A binder for this site has to satisfy two kinds of chemistry at once. The target, an IstB-like ATP-binding domain-containing protein, presents strands and helices in which nonpolar side chains lie beside charged residues and polar loops. Covering the nonpolar surface is favorable, but any polar group shut away from water needs a new partner.

Target sequence: MHTERADKLFKRLRGARLDATYEDEMRKLHRVELLIIDDLALHRLEATETSDFYELIVERHRTASTIITSNREPPEILTMMADPLLAQSAMDRLQSAAYELVVEGESYRQRQKPRPANPAHTNPSD

Starting sequence of the 64-residue minibinder: SNEIKKEAIKELIRIYEKAGKDGPKYIFIDYSDDEYEYQYTIYIPGPGDDEPLVYKRVRKKENN

In silico complex, binder last:
């Protein structure tokens, strides 16, 4: 497990590019079983930082585990990144599309509010 | 597996407690084990709000 603030991680990768150790640092990050990146998009991400974030998320998706935290909601996170296509692609791999709502605490099906007589349904997303 | 799960829970508790002081926070989890992939989006509201919301998606890993 490895935990690092997003700003510190990007700064370290920027240094690794200058030291010609970037591929080694990325390989280490891809091998970490659980990677936790704290406070993503606290500041706007430059193009290189957006690309590094995208590569970490995409390469780790389905092969390792990643936790991202942010004080910003998902649409705002996208606006903080330099490349909207890369940003959207990375976020698609992180973001649950709210296919199941779980309320913290005790939850019984019998005690949950039943659907209205004329419910609006959303299709489960793939 | 169980060790990583315990460490992940410990870090999530730390993040949750900090969020209660610093205002609302989103946590995105892309988690995989041998058979399944899990995607969580967790919203932790700021002080005085009702309760956090958790959105969850679980998919079985394909073995082609």
């Amino acid at each position: 497990m490895h935990t690092e603030r997003a700003d510190k991680l990007f700064k370290r990768l920027r240094g690794a590019r200058l030291d010609a150790t970037y591929e080694d640092e990325m390989r280490k990050l891809h091998r970490v079983e659980l990677l936790i990146i704290d406070d993503l998009a606290l500041h706007r991400l430059e193009a290189t930082e957006t690309s590094d974030f995208y590569e970490l998320i995409v390469e780790r998706h389905r092969t390792a585990s990643t936790i991202i935290t942010s004080n910003r909601e998902p649409p705002e996170i996208l606006t903080m990144m330099a490349d909207p296509l890369l940003a959207q692609s990375a976020m698609d791999r992180l973001q649950s599309a709210a296919y199941e709502l779980v309320v913290e605490g005790e939850s019984y099906r019998q005690r949950q509010k039943p659907r209205p007589a004329n419910p609006a349904h959303t299709n489960p997303s793939d | 597996s169980n060790e990583i799960k315990k460490e992940a829970i410990k870090e999530l508790i730390r993040i949750y407690e900090k969020a209660g002081k610093d205002g609302p926070k989103y946590i995105f989890i892309d988690y995989s084990d041998d058979e399944y992939e899990y995607q969580y989006t967790i919203y932790i509201p700021g002080p005085g709000d009702d309760e956090p919301l958790v959105y969850k998606r679980v998919r079985k890993k394909e073995n082609n």

Every structure and every effect on binding here is computed, not measured. Each design is made from and compared with the working design, meaning the best so far, and all changes are to the binder.

Problem: Say whether Glu7→Leu raises predicted binding.

Solution: It doesn't; predicted binding is flat. In the binder's helix, Glu7 rests against target Met1, whereas leucine only grazes target Leu34. Binder contacts with target Ile67 and Ser65 also lapse, at no evident cost. The change is not kept.

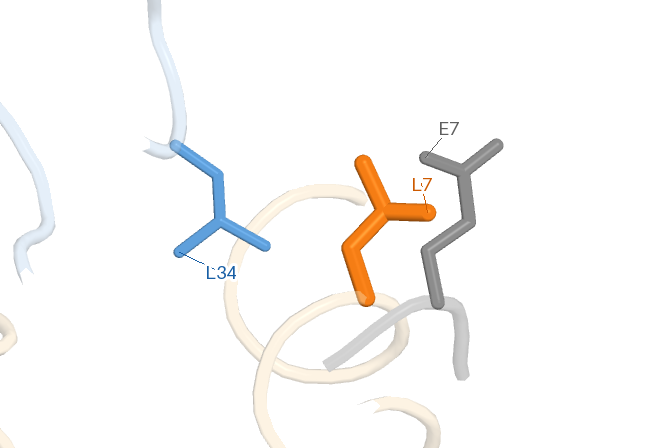
Glu7→Leu near target Leu34, with the old binder laid onto the new pose, the old side chain gray, the new one orange and the target blue. Here and below, any dashes link polar atoms that lie close in one sampled model; the text counts only contacts that most of the models share.

Problem: Does Phe28→Pro/Lys56→Arg leave predicted affinity intact?

Solution: No, predicted affinity drops sharply, and no reliable bound arrangement emerges. Phe28, in the binder's first strand, pairs its backbone with target Ile68 and nestles among target Ile68, Pro74, Ile77, Met91 and Gln95. Binder Lys56, in the third strand, hardly reaches the target. Proline lacks both a backbone NH and an aromatic ring, making it the likelier cause, though the two changes are not separated.

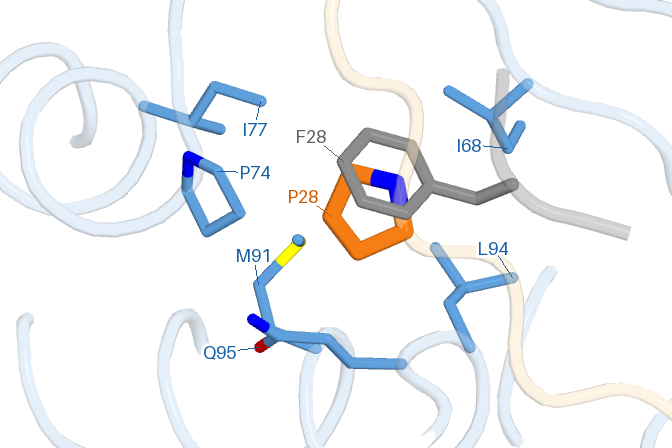
Phe28→Pro laid onto the earlier pose, among target Ile68, Pro74, Ile77 and Met91.

Problem: Does Ile4→Thr confer improved recognition of the target?

Solution: No; modelled recognition is unaffected. Ile4, early in the binder's helix, touches target Glu33 and Leu34, and the smaller threonine keeps only Leu34. The binder shifts, losing its salt bridge to target Asp39 but gaining contacts with target Thr69, Ser70 and Val103, which may compensate.

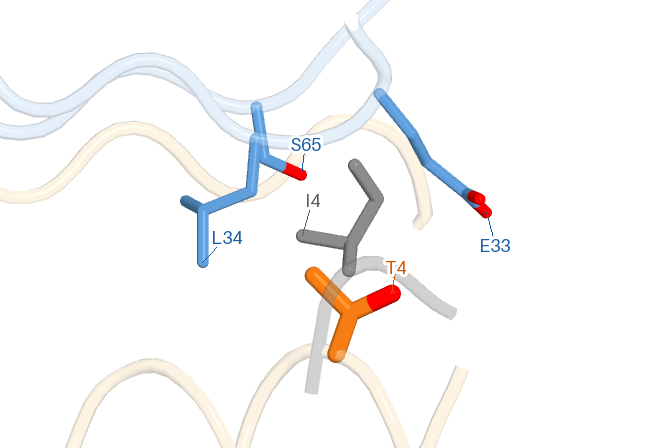
Ile4→Thr near target Glu33, Leu34 and Ser65, with the old binder laid onto the new pose.

Problem: I need a binder at least as good as the working design. Does Tyr55→Glu clear that bar?

Solution: Yes, and it is predicted to surpass it. In the binder's third strand, Tyr55 leans on target Ala98, while glutamate hydrogen-bonds to target Ser96. Binder Thr41 gains a bond to that serine too, and binder Gln39 trades a bond to target Arg93 for contact with Leu94 and Gln95. A closer fit around Ser96 may explain the gain. This becomes the working design.

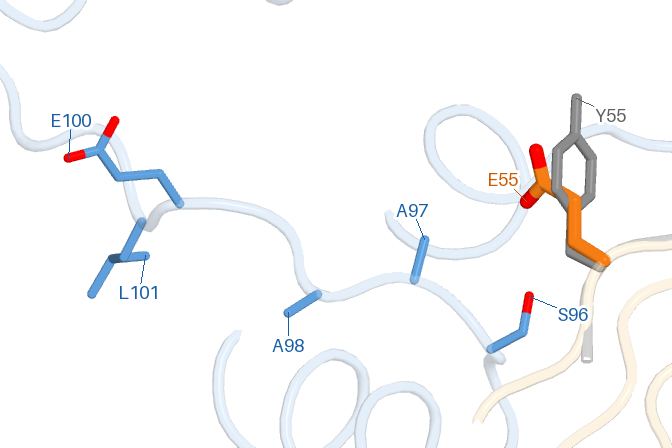
Tyr55→Glu beside target Ser96, Ala97 and Ala98.

Problem: Indicate whether Ser1→Asn raises, lowers or preserves binding.

Solution: It preserves predicted binding. The binder's first residue only brushes target Glu33, and asparagine finds no lasting partner, so little seems to depend on this tip. The working design stands.

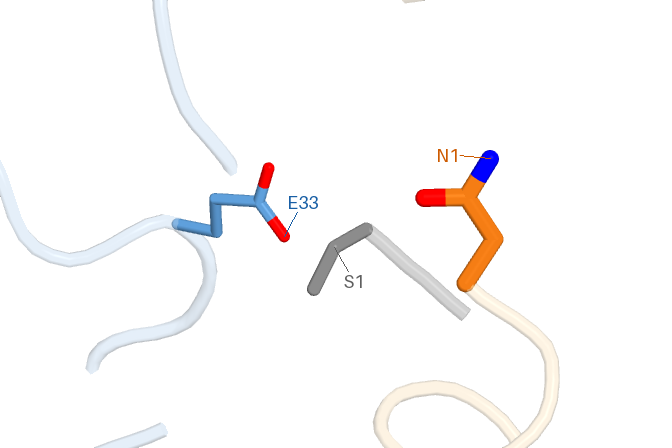
Ser1→Asn near target Glu33.

Problem: Say whether Gln39→Asn raises predicted binding.

Solution: It doesn't; predicted binding falls. Gln39, in the binder's second strand, lies against target Leu94, Gln95 and Ser96. Asparagine bonds to the backbone of target Arg93 and Leu94, but the binder moves, and its Glu37 and Thr41 lose bonds to target His61 and Ser96. The shorter amide may satisfy itself at its neighbors' expense.

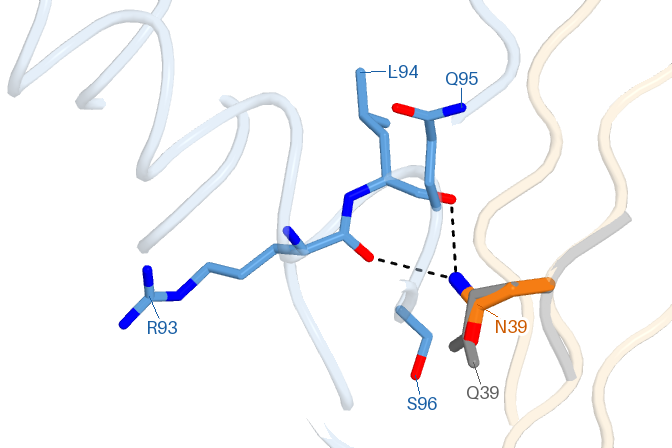
Gln39→Asn beside target Arg93 through Ser96, with the old binder laid onto the new pose.

Problem: Does Ile27→Gln leave affinity intact?

Solution: No, computed affinity falls steeply, and the binder can no longer be placed with confidence. Its Ile27 sits against target Thr69, between two first-strand residues that pair with the target's backbone. Isoleucine is nonpolar and favors strands, so a flexible, polar glutamine probably undermines both packing and pairing.

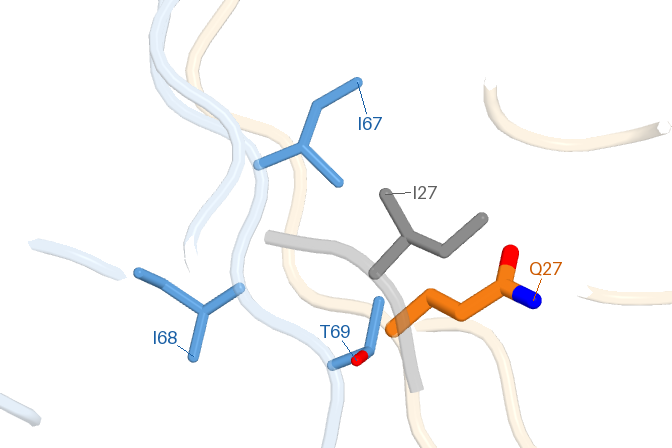
Ile27→Gln beside target Ile67, Ile68 and Thr69.

Problem: Does Ala8→Met confer improved recognition of the target?

Solution: Yes, predicted recognition improves. From the binder's helix, Ala8 scarcely reaches target Met1 and Leu34. Methionine settles against target Leu34 and Ile67, its long, flexible side chain apparently covering nonpolar surface that alanine leaves open. Met8 joins Glu55 in the working design.

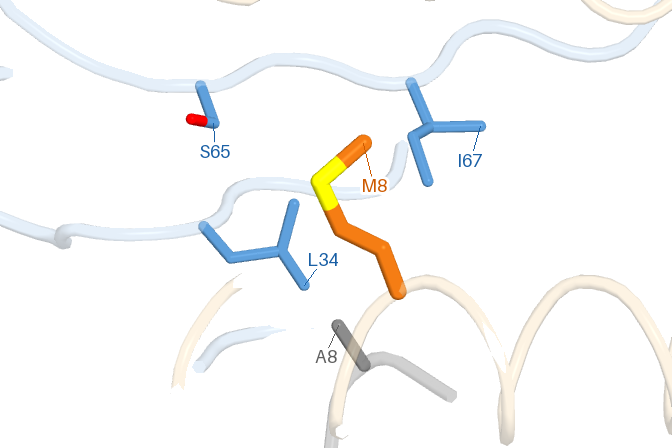
Ala8→Met beside target Leu34, Ser65 and Ile67.

Problem: I need a binder no weaker than the working design. Does Glu7→Leu/Leu53→Tyr qualify?

Solution: Yes, and its predicted binding is stronger. Binder Leu7 rests on target Met1, which glutamate only skims in the working design. Binder position 53, in the third strand, has no lasting target contact before or after. The nonpolar contact could help, but Leu7 alone is neutral in the starting design, so neither change can take the credit. Both are carried forward.

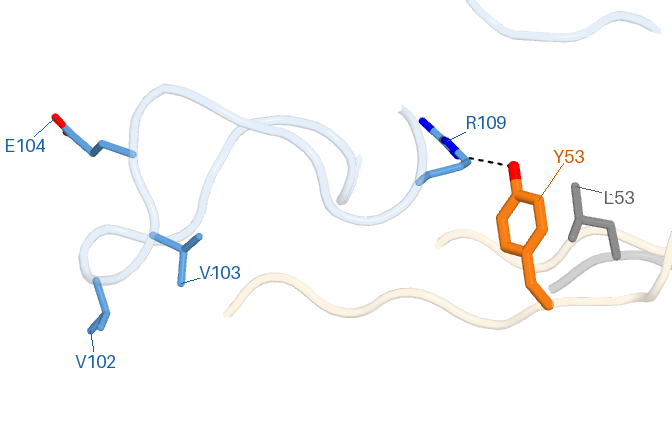
Leu53→Tyr with target Val102, Val103, Glu104 and Arg109.

Problem: Indicate whether Ser32→Glu raises, lowers or preserves binding.

Solution: It lowers predicted binding. Ser32, in the binder's first strand, hydrogen-bonds to the backbone of target Arg62. Glutamate merely lies against that arginine, forming no salt bridge. The binder shifts, and despite new contacts with target Tyr99, its Thr41 and Arg57 lose bonds to the target's backbone. A small hydroxyl seems to suit this loop better than a complementary charge.

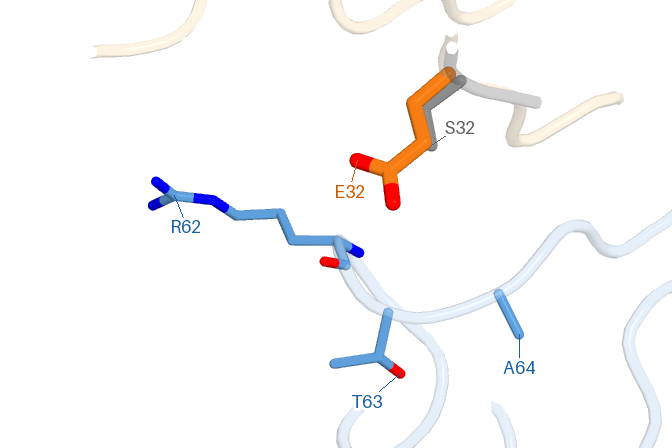
Ser32→Glu beside target Arg62, Thr63 and Ala64.

Problem: Say whether Asp30→Leu/Glu55→Tyr raises binding.

Solution: It doesn't; it lowers computed binding. In the binder's first strand, Leu30 keeps the backbone pairing with target Thr66 and touches target Ile57 and Leu94, but cannot make aspartate's hydrogen bond to target His61. Binder Tyr55 leaves target Ser96 for Pro114 and Arg115, and binder Arg57 loses its bonds to target Asp92 and Gln95. The added packing apparently fails to repay the lost polar contacts.

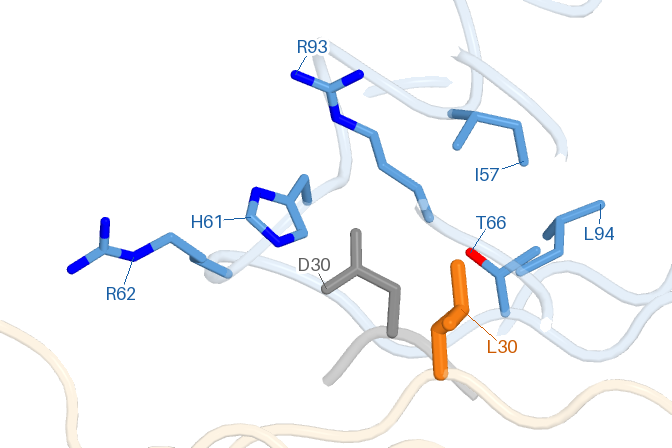
Asp30→Leu among target Ile57, His61, Thr66 and Leu94.

Problem: Does Glu55→Tyr alone leave affinity intact?

Solution: Yes, predicted affinity is intact. Binder Tyr55 keeps the bond from its backbone to target Ser96 and also touches target Pro114. Glutamate's earlier advantage thus seems to depend on context, perhaps on whether Ser96 is engaged. The result also points to Leu30 as the main liability in the previous pair. The working design retains Glu55.

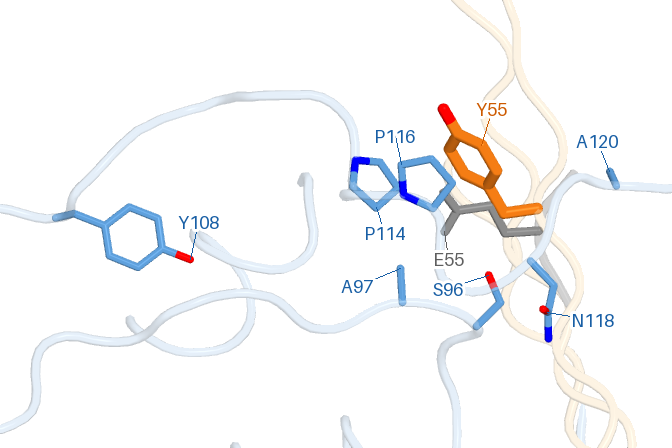
Glu55→Tyr with target Ser96, Tyr108 and Pro114.

Problem: Does Glu51→Leu/Lys60→Trp confer improved recognition of the target?

Solution: No; predicted recognition is unaffected. Binder position 51, in a loop, holds no target contact as either residue. In the binder's third strand, Trp60 just grazes target Arg62, where lysine has no regular partner. Nonpolar bulk presumably earns little without a surface to cover, and neither change is kept.

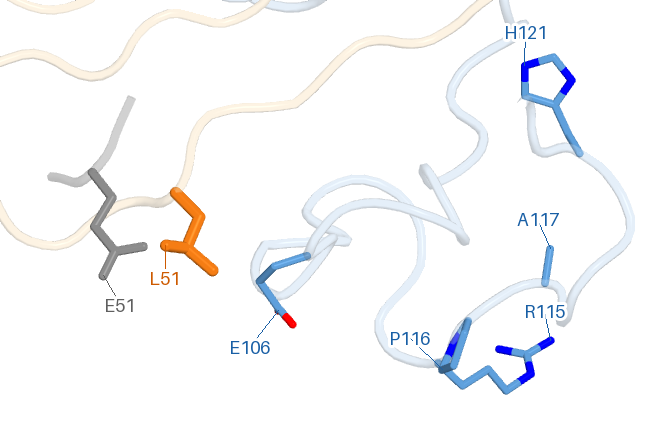
Glu51→Leu with target Glu106, Arg115 and Pro116.

Problem: I need a binder at least as good as the working design. Does Asp30→Ser/Lys61→Asp clear that bar?

Solution: No, it is predicted to fall far short. Binder Ser30 still pairs with target Thr66 but loses the bond to target His61. In the binder's tail, Lys61 lies along target Arg62 and bonds to its backbone, while aspartate does neither, and the binder shifts. Losing both holds on one target loop plausibly explains the drop, though each change's share is unknown.

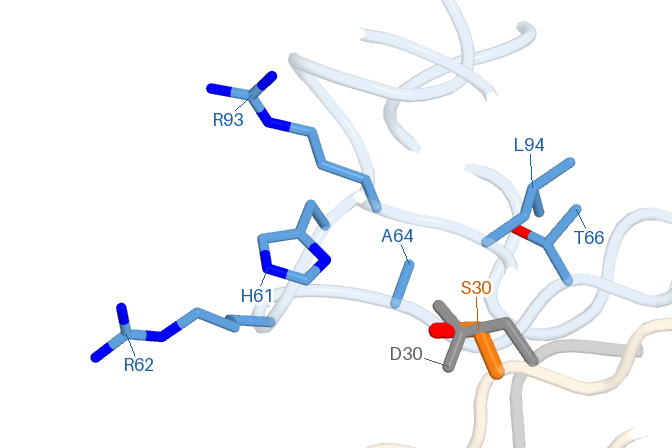
Asp30→Ser beside target His61, Arg62 and Thr66.

Problem: Indicate whether Asn64→Tyr raises, lowers or preserves binding.

Solution: It preserves modelled binding. The binder's last residue makes no persistent target contact as either amide or aromatic ring. Binder Glu55 gains a hydrogen bond to target Ser96 without evident benefit, and the working design stands.

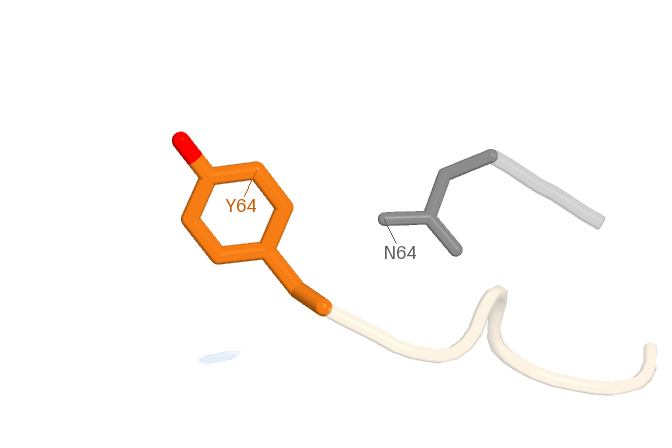
Asn64→Tyr, with the old binder laid onto the new pose and no target residue near enough to draw.

Problem: Say whether Lys56→Gln raises binding.

Solution: It doesn't; expected binding is flat. Lys56, in the binder's third strand, only brushes target Ser96, and glutamine has no stable contact. The charge appears dispensable, which fits the suspicion that proline drives the loss in Phe28→Pro/Lys56→Arg. Lys56 stays.

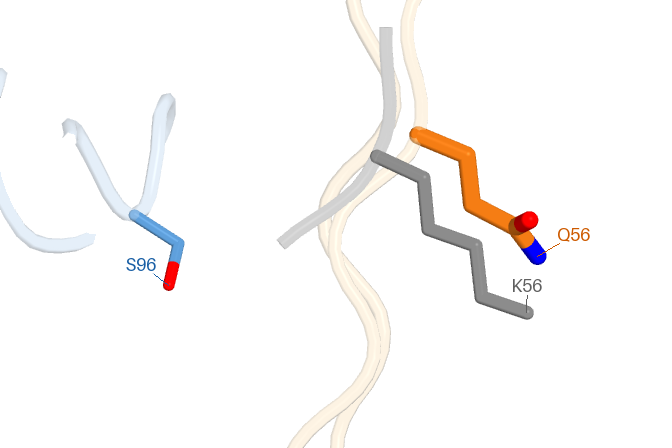
Lys56→Gln near target Ser96.

Problem: Does Ile15→Thr/Glu51→Ile leave affinity intact?

Solution: No, predicted affinity drops. Ile15 seats the binder's helix on target Thr69, which threonine hardly reaches, while binder Ile51 only skims target Glu106 and Tyr108. The binder shifts, its Leu12 leaving target Ile67 and its Glu11 nearing the like charge of target Asp38. Since position 51 tolerates leucine in an earlier pair, the smaller, polar Thr15 is the likelier cause, though it is not tested alone.

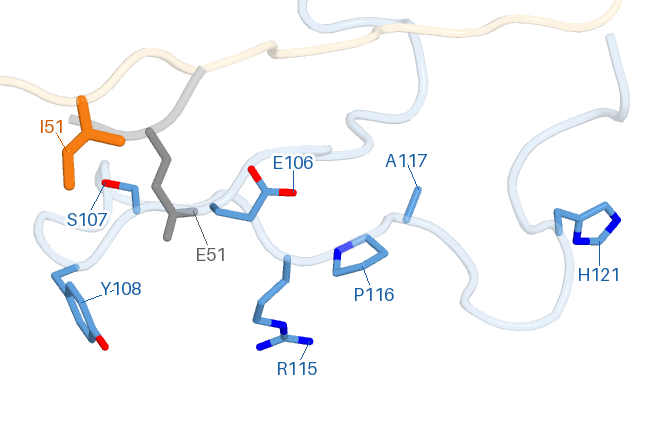
Glu51→Ile with target Glu106, Ser107 and Tyr108.

Problem: Does Lys25→Tyr/Gln39→Phe confer improved recognition of the target?

Solution: No, predicted recognition worsens greatly. In the binder's first strand, Lys25 forms a salt bridge with target Asp39 and touches Thr69; uncharged tyrosine lies against target Ser70 and Asn71 instead. Binder Phe39 exchanges target Leu94 and Gln95 for His61 and Ser96. The binder moves, and its Ser32 and Thr41 lose bonds to the target's backbone. The lost charge pair, the bulky rings or both could be responsible.

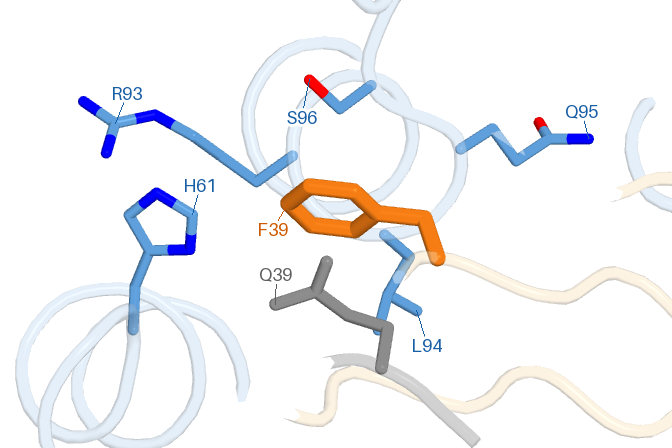
Gln39→Phe among target His61, Leu94, Gln95 and Ser96.

Problem: I need a binder that at least matches the working design. Does Met8→Ser/Asn64→Glu do so?

Solution: No, its predicted binding falls far short. Binder Ser8 gives up methionine's contacts with target Leu34 and Ile67, and as the binder shifts, its Glu11 and Leu12 leave target Ile36 and Ile67. Binder position 64 remains out of contact. Lost nonpolar packing is the likely cause, consistent with methionine's advantage over alanine, although an effect of the added charge is not excluded.

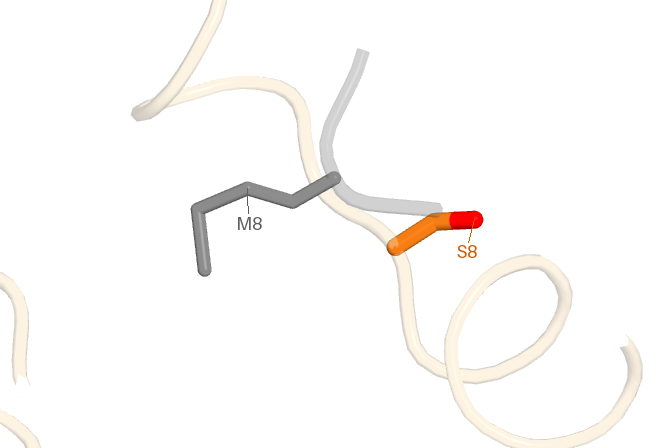
Met8→Ser, with the old binder laid onto the new pose and no target residue near enough to draw.

The best design overall carries Glu7→Leu/Ala8→Met/Leu53→Tyr/Tyr55→Glu. It is predicted to bind far better than the start, with a confidently modelled interface.

Its sequence: SNEIKKLMIKELIRIYEKAGKDGPKYIFIDYSDDEYEYQYTIYIPGPGDDEPYVEKRVRKKENN

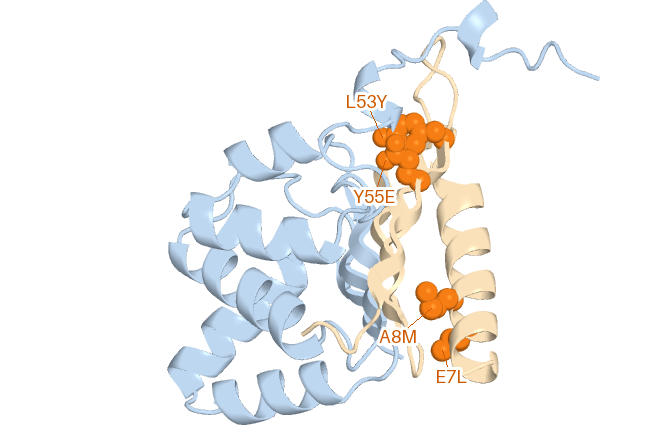
The whole final complex, with the target pale blue, the binder pale orange and the side chains that differ from the start as orange spheres.

The predictions favor a binder whose first strand pairs with the target's backbone, joining binder Tyr26, Phe28 and Asp30 to target Ser70, Ile68 and Thr66. Along that strand they favor nonpolar Ile27 and the aromatic ring of Phe28. The binder's helix does best with a long nonpolar side chain at position 8, reaching target Leu34 and Ile67, and probably with isoleucine at position 15.

Around this core, the favored contacts are polar and sensitive to size. Binder Asp30, Ser32 and probably Lys61 hold the target loop at His61 and Arg62, while binder Gln39, Thr41, Arg57 and position 55 engage the target from Asp92 to Ser96. The salt bridge from binder Lys25 to target Asp39 may also be worth keeping. Binder positions 1, 56, 60 and 64 appear tolerant. The predictions argue against proline in the pairing strand, polar replacements at binder positions 8, 15 and 27, and resizing positions 30, 32 or 39, where a new local contact can come with the loss of hydrogen bonds elsewhere.